Substitutions in a minibinder against a PAAR domain-containing protein

The target is a PAAR domain-containing protein from Paraburkholderia bannensis.

Target sequence: MRRNVLLQGDKSSAGGVVTQGIQGTFNNGVLLAFLGATVSCPACNTTGYIVPTGPRLAGDLMGKRVALDGDLCACRCSPQPTMRASNSGVARTFDVGALAGLS

Starting minibinder: SMKEQNFQVLPYKIKVTPKGDFLDIEIISKKIDIKKATLYAREVLRLLGVNISKKKARKKVKKAYKKAKKKGKSNRIKFKLFVPGLSKLQ

Nothing here is measured: all structures and effects on binding are model predictions.

The first variant makes Leu10→Ser and Gly49→Phe in the binder. Leu10 lies against target Gly24 and Phe26, and Gly49 grazes target Phe94 and Gly97. The variant is expected to bind on par with the starting design, which stays the best design so far. Ser10 keeps the backbone hydrogen bond to Gly24 and adds a further bond there, but leaves Phe26. Phe49 reaches target Arg2, Arg3, Ala91 and Phe94. Gains and losses may cancel.

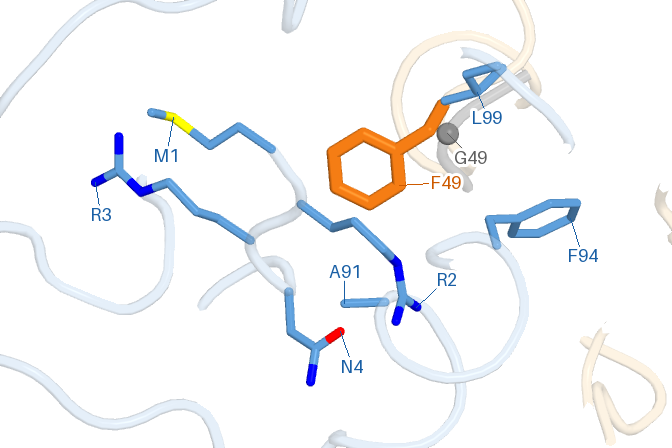
Gly49→Phe with target Arg2, Arg3, Ala91 and Phe94; in close-ups the old side chain is gray, the new one orange and the target blue. In every panel, a dashed line is a polar contact in that particular model; a bond that most other predictions lack is treated as absent in the text.

Next come Gln8→Thr and Leu47→Val. Binder Gln8 pairs its backbone with target Phe26, and helix residue Leu47 contacts target Val5 and Val66. The predicted interface becomes neither stronger nor weaker, and neither substitution is kept. Thr8 preserves the pairing, while Val47 trades Val5 for target Leu61. A smaller branched hydrocarbon apparently still suits this nonpolar patch.

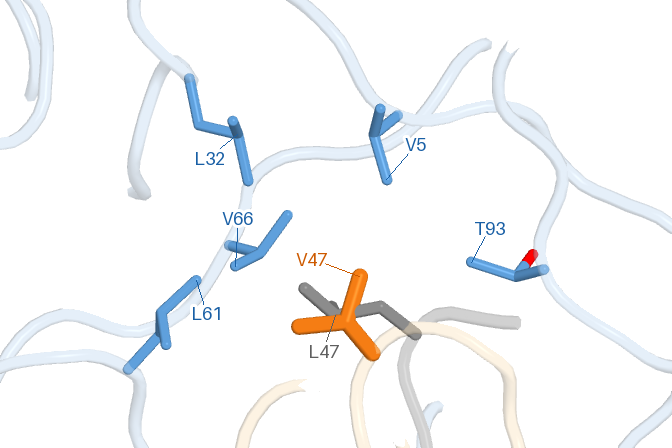
Leu47→Val with target Val5, Leu61 and Val66.

Gln5→Leu is paired with Leu10→Ala. Binder Gln5 hydrogen-bonds to target Asn27 and touches Val90, while Leu10 covers target Gly24 and Phe26. Against the starting design, this variant is predicted to bind far more weakly and is dropped. It has no reliable modelled position on the target. Leucine cannot reproduce the glutamine's side-chain hydrogen bond, which may matter, though the shortening at position 10 could contribute.

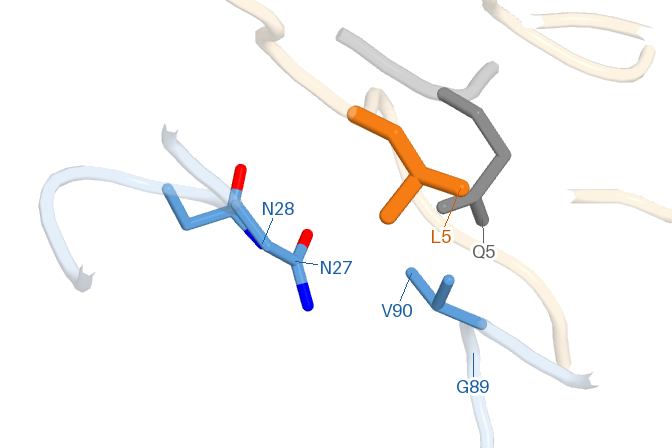
Gln5→Leu with target Asn27, Asn28 and Val90.

The next variant combines Lys3→Pro, Val44→Ile and Arg46→Met. Binder Lys3 and Val44 have no lasting target contacts, and Arg46 hydrogen-bonds to the backbone of target Ala58. Given these substitutions, the binder is predicted to bind better, and it becomes the best design so far. The binder shifts position: Ile44 brushes target Leu61, Met46 brushes Ala58, and Pro3 has no regular partner. Binder Phe7, Val9 and Tyr40 gain contact with target Val90, Thr25 and Met62, respectively, although Gln5 loses its bond to Asn27. Broader nonpolar contact may explain the gain, which cannot be assigned to one substitution.

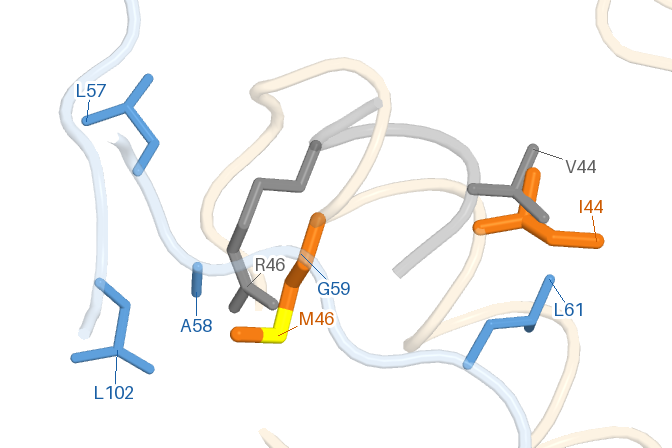
Arg46→Met and Val44→Ile with target Leu57, Ala58 and Leu61.

On this new background come Leu10→Ile, Glu43→Ser and Leu47→Arg. Binder Leu10 meets target Gly24 and Phe26, Glu43 rests on target Leu61 and hydrogen-bonds to the Met62 backbone, and Leu47 meets target Val5 and Val66. Predicted binding is much weaker, so the variant is discarded. No trustworthy complex emerges. A charge among the valines is a plausible cause, as is a serine too short to replace the glutamate.

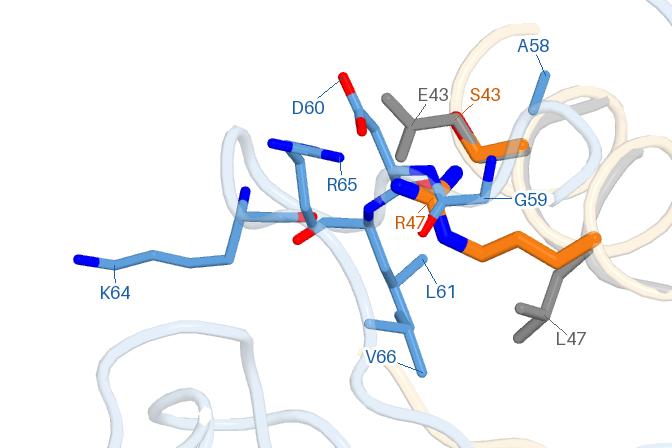
Leu47→Arg and Glu43→Ser, laid onto the earlier design's pose, with target Asp60, Leu61 and Val66.

Leu47→Pro and Leu89→Asp replace the binder leucine beside target Val5 and Val66 and the one beside target Phe94, Asp95 and Leu99. Modelled binding deteriorates sharply, and both leucines stay. Pro47 retains only Val66, and Asp89 comes away from the target. Proline probably disturbs the helix, and aspartate is a poor match for a largely hydrophobic surface.

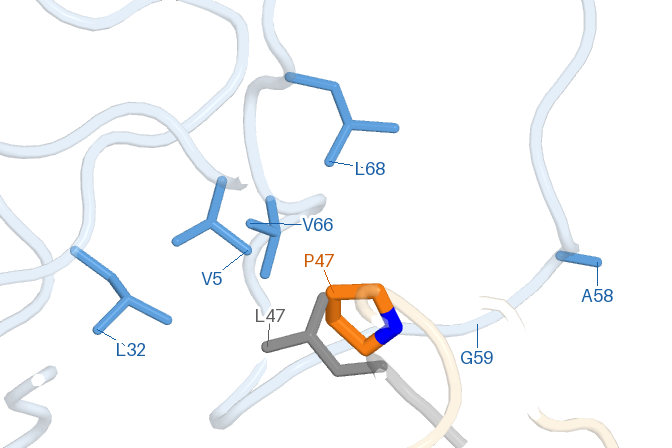
Leu47→Pro with target Val5 and Val66.

Phe7→Ile comes with Ile44→Thr. Binder Phe7 lies against target Asn27 and Val90, and Ile44 just reaches target Leu61. The variant is expected to bind far more weakly than the best design so far, and is set aside. Its placement on the target is uncertain. Both substitutions remove hydrophobic bulk, which could loosen the interface or the binder's own fold.

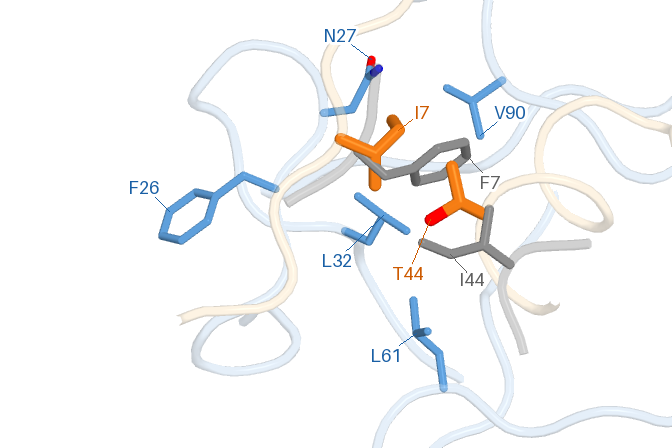
Phe7→Ile and Ile44→Thr with target Asn27, Leu61 and Val90.

Asn6→Thr and Val9→Phe both fall in the binder's first strand. Asn6 hydrogen-bonds through its backbone to target Asn27 and Asn28, and Val9 touches target Thr25 and Met62. The interface is expected to become much weaker, so neither is kept. Thr6 maintains the backbone bonds and Phe9 adds target Leu61, while binder Gln5 loses target Val90. These contacts hardly explain so large a drop, though the ring may crowd its site.

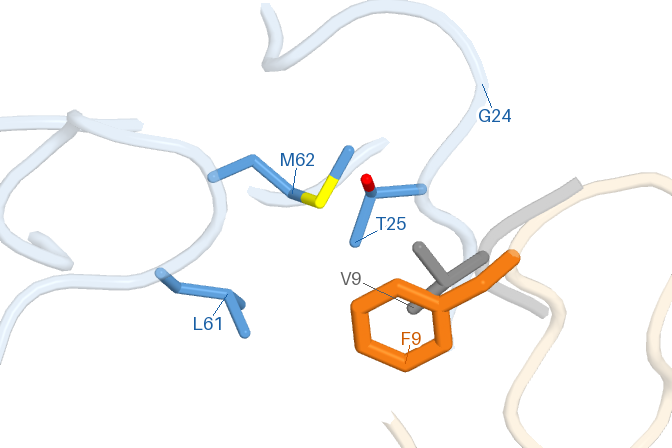
Val9→Phe with target Thr25, Leu61 and Met62.

In the variant with Leu48→Tyr and Ser87→Lys, binder Leu48 starts out against target Val90 and Phe94, and Ser87 has no stable partner. Compared with the best design so far, it binds more tightly in the prediction and takes its place. Tyr48 contacts Val90, and Lys87 stays clear. Binder Pro3 now meets target Gly89 and Gln5 hydrogen-bonds to target Asn27 and Asn28, although the Val9 contact with Thr25 and the Leu47 contact with Val5 lapse. The ring may help seat the start of the binder's chain, but its effect is not separated from the lysine's.

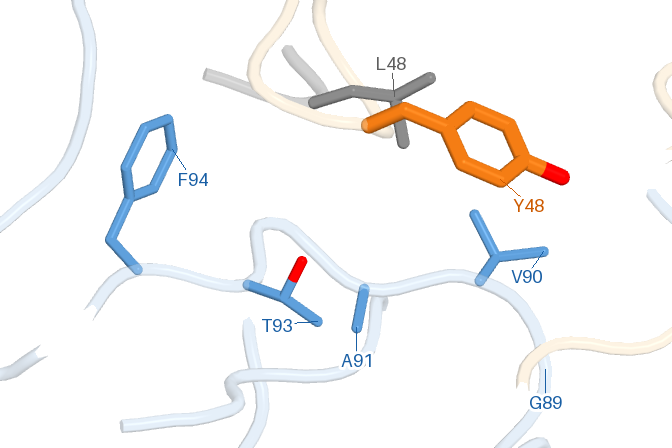
Leu48→Tyr with target Gly89, Val90 and Phe94.

Met2→Leu and Val9→Ile follow. Binder Met2 contacts target Arg2, and Val9 contacts target Met62. With these substitutions, the binder is predicted to bind better, and it becomes the best design so far. Leu2 only skims target Arg2 and Gly89, and Ile9 stays on Met62. Backbone hydrogen bonds from binder Met46 to target Arg92 and from binder Gln90 to target Arg2 disappear. The contacts offer no clear explanation; isoleucine may simply fill the space beside Met62 more snugly.

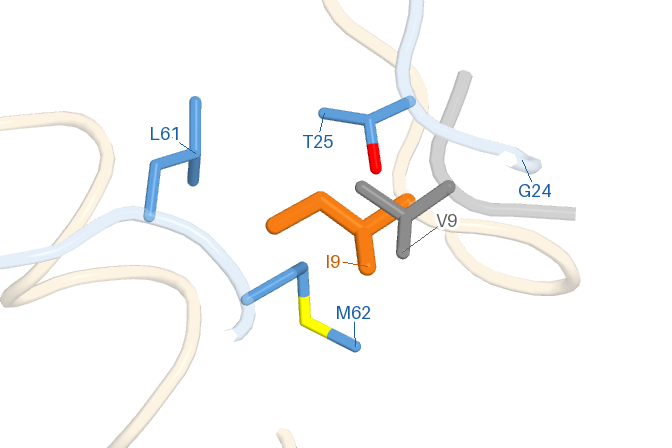
Val9→Ile with target Thr25, Leu61 and Met62.

The next variant carries Phe7→Tyr, Ile9→Val and Asn51→Leu. Binder Phe7 touches target Asn27 and Val90, Ile9 touches target Met62, and Asn51 is free of the target. Computed binding is much weaker, and the variant is dropped. Tyr7 and Val9 keep the same partners and Leu51 reaches target Leu57. The binder's helix gains contacts along target Gly59 to Leu61, but its Tyr48 loses Val90. Reversing position 9 may give up the previous gain, and the added hydroxyl may fit poorly near Val90.

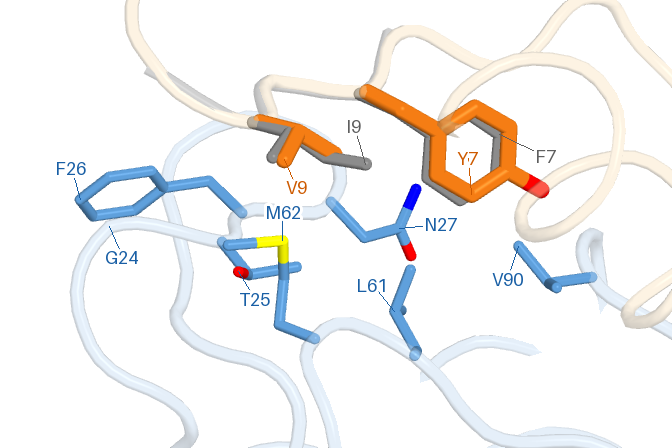
Phe7→Tyr and Ile9→Val with target Asn27, Met62 and Val90.

Leu39→Lys and Arg76→Lys alter binder residues without persistent target contacts. Predicted binding holds steady, and the best design so far is unchanged. Lys39 grazes target Met62, Lys76 stays away, and the backbone of binder Met46 regains its bond to target Arg92. Both sites seem too peripheral to matter much.

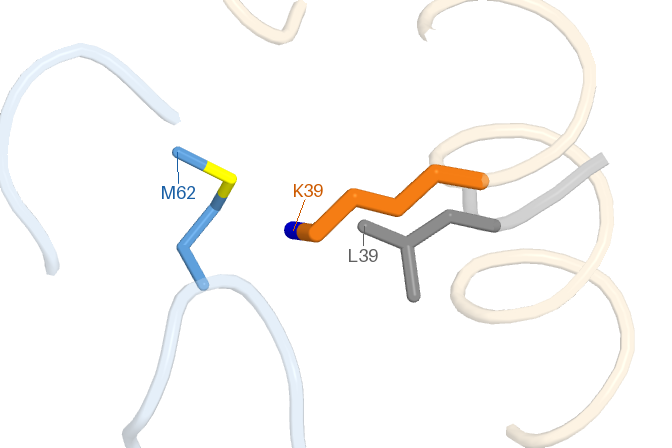
Leu39→Lys with target Met62.

Ile52→Val is tried with Arg76→Lys, again where the binder makes no regular contact. The variant is expected to bind about as well as the best design so far, and is not adopted. Neither new side chain engages the target, as is typical of conservative changes outside the interface. Binder Leu89 loses target Thr93 at no evident cost.

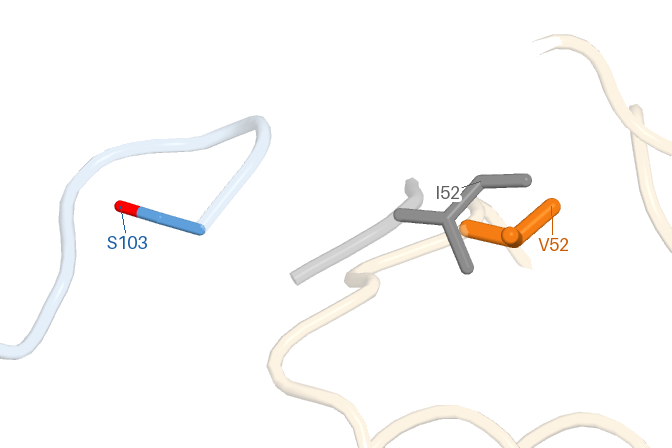
Ile52→Val with target Ser103.

Pro3→Asp and Tyr48→Met change the binder residues lying on target Gly89 and Val90, respectively. The modelled interface becomes far weaker, so proline and tyrosine remain. Asp3 detaches, Met48 only brushes target Arg92, Thr93 and Phe94, and binder Gln5 loses its bonds to target Asn27 and Asn28. This largely undoes the contacts that arrived with Tyr48, suggesting that one or both rigid side chains help hold Gln5 in place.

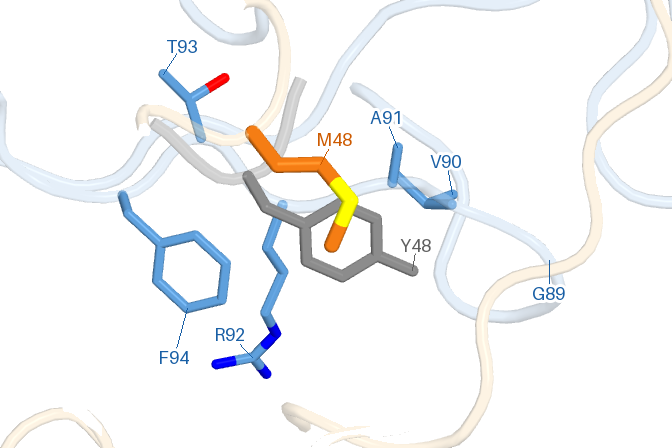
Tyr48→Met with target Val90, Arg92, Thr93 and Phe94.

Leu10→Met, Met46→Lys and Phe82→Lys come together. Binder Leu10 sits on target Gly24 and Phe26, Met46 sits on target Leu57, and Phe82 is off the interface. Against the best design so far, the variant is predicted to bind much more weakly and is discarded. Met10 keeps leucine's contacts, while Lys46 leaves Leu57 and bonds through its backbone to target Arg92. Losing that nonpolar contact may hurt, and Lys82, still away from the target, could destabilize the binder's fold.

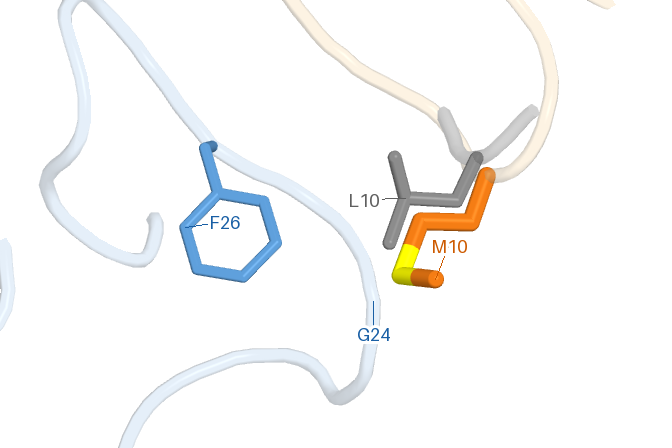
Leu10→Met with target Gly24 and Phe26.

Asn51→Asp and Pro84→Lys affect binder loop residues that have no settled target partner. With them, the binder is predicted to bind no differently, and they are not carried forward. Neither new residue engages the target, so the charges probably face solvent.

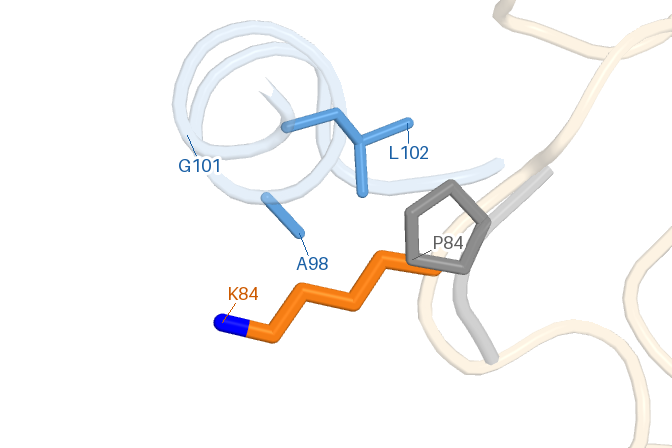
Pro84→Lys with target Ala98, Gly101 and Leu102.

Gln8→Tyr accompanies Glu43→Arg. Binder Gln8 pairs with target Phe26, while Glu43 contacts target Leu61 and the Met62 backbone. Expected binding is far weaker, and the variant is set aside. Tyr8 preserves the pairing, and Arg43 forms a salt bridge with target Asp60 and a hydrogen bond to its backbone. However, the bond to Met62 goes, as does binder Tyr40's contact with it. An exposed salt bridge may not repay those losses, though the tyrosine could share responsibility.

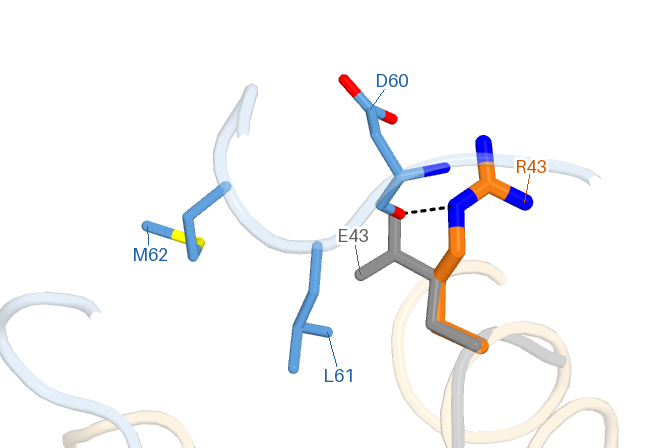
Glu43→Arg with target Asp60, Leu61 and Met62.

Gln8→Ile and Leu47→Met replace the binder residues against target Phe26 and Val66, respectively. Predicted binding deteriorates greatly, and neither is kept. The variant cannot be placed reliably, so there are no contacts to explain the loss. Since threonine and valine are tolerated here in the starting design, position 8 may prefer a small or flexible polar residue, or position 47 a branched hydrocarbon.

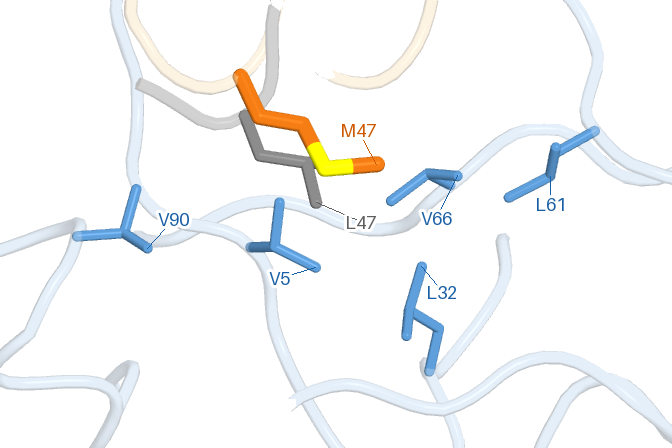
Leu47→Met with target Val5, Leu61 and Val66.

The best design overall carries Met2→Leu, Lys3→Pro, Val9→Ile, Val44→Ile, Arg46→Met, Leu48→Tyr and Ser87→Lys. It is predicted to bind far better than the starting design, with a confidently modelled interface.

Final sequence: SLPEQNFQILPYKIKVTPKGDFLDIEIISKKIDIKKATLYAREILMLYGVNISKKKARKKVKKAYKKAKKKGKSNRIKFKLFVPGLKKLQ

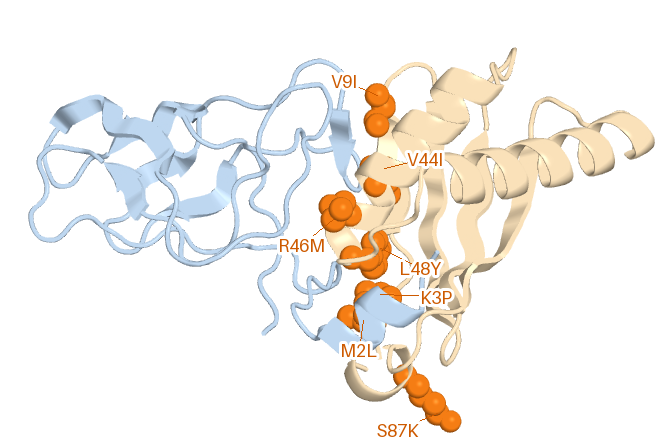
The final complex, with the target pale blue, the binder pale orange and side chains that differ from the start as orange spheres.

For this target, the predictions favor a binder strand whose positions 6, 8 and 10 pair through their backbones with target Asn28, Phe26 and Gly24. Along it, they favor a hydrogen-bonding glutamine at 5 for target Asn27, Asn28 and Asn87, phenylalanine at 7 against Val90, and isoleucine at 9 against Met62. Proline at binder position 3 and tyrosine at 48 cover target Gly89 and Val90.

From the binder's helix, the predictions favor mostly nonpolar contacts: Tyr40 on target Met62, Met46 on Leu57, and a branched hydrocarbon at 47 on Val66. Binder Glu43 adds contact with target Leu61 and a hydrogen bond to the Met62 backbone.

The changes to avoid are positive charge at binder positions 43, 46 or 47, proline at 47, aspartate at 3 or 89, an aromatic ring at 9, and replacement of Gln5, Phe7 or Tyr48. Each appears only alongside other substitutions, so these cautions are inferences. Added contacts, even a salt bridge, do not by themselves bring stronger predicted binding.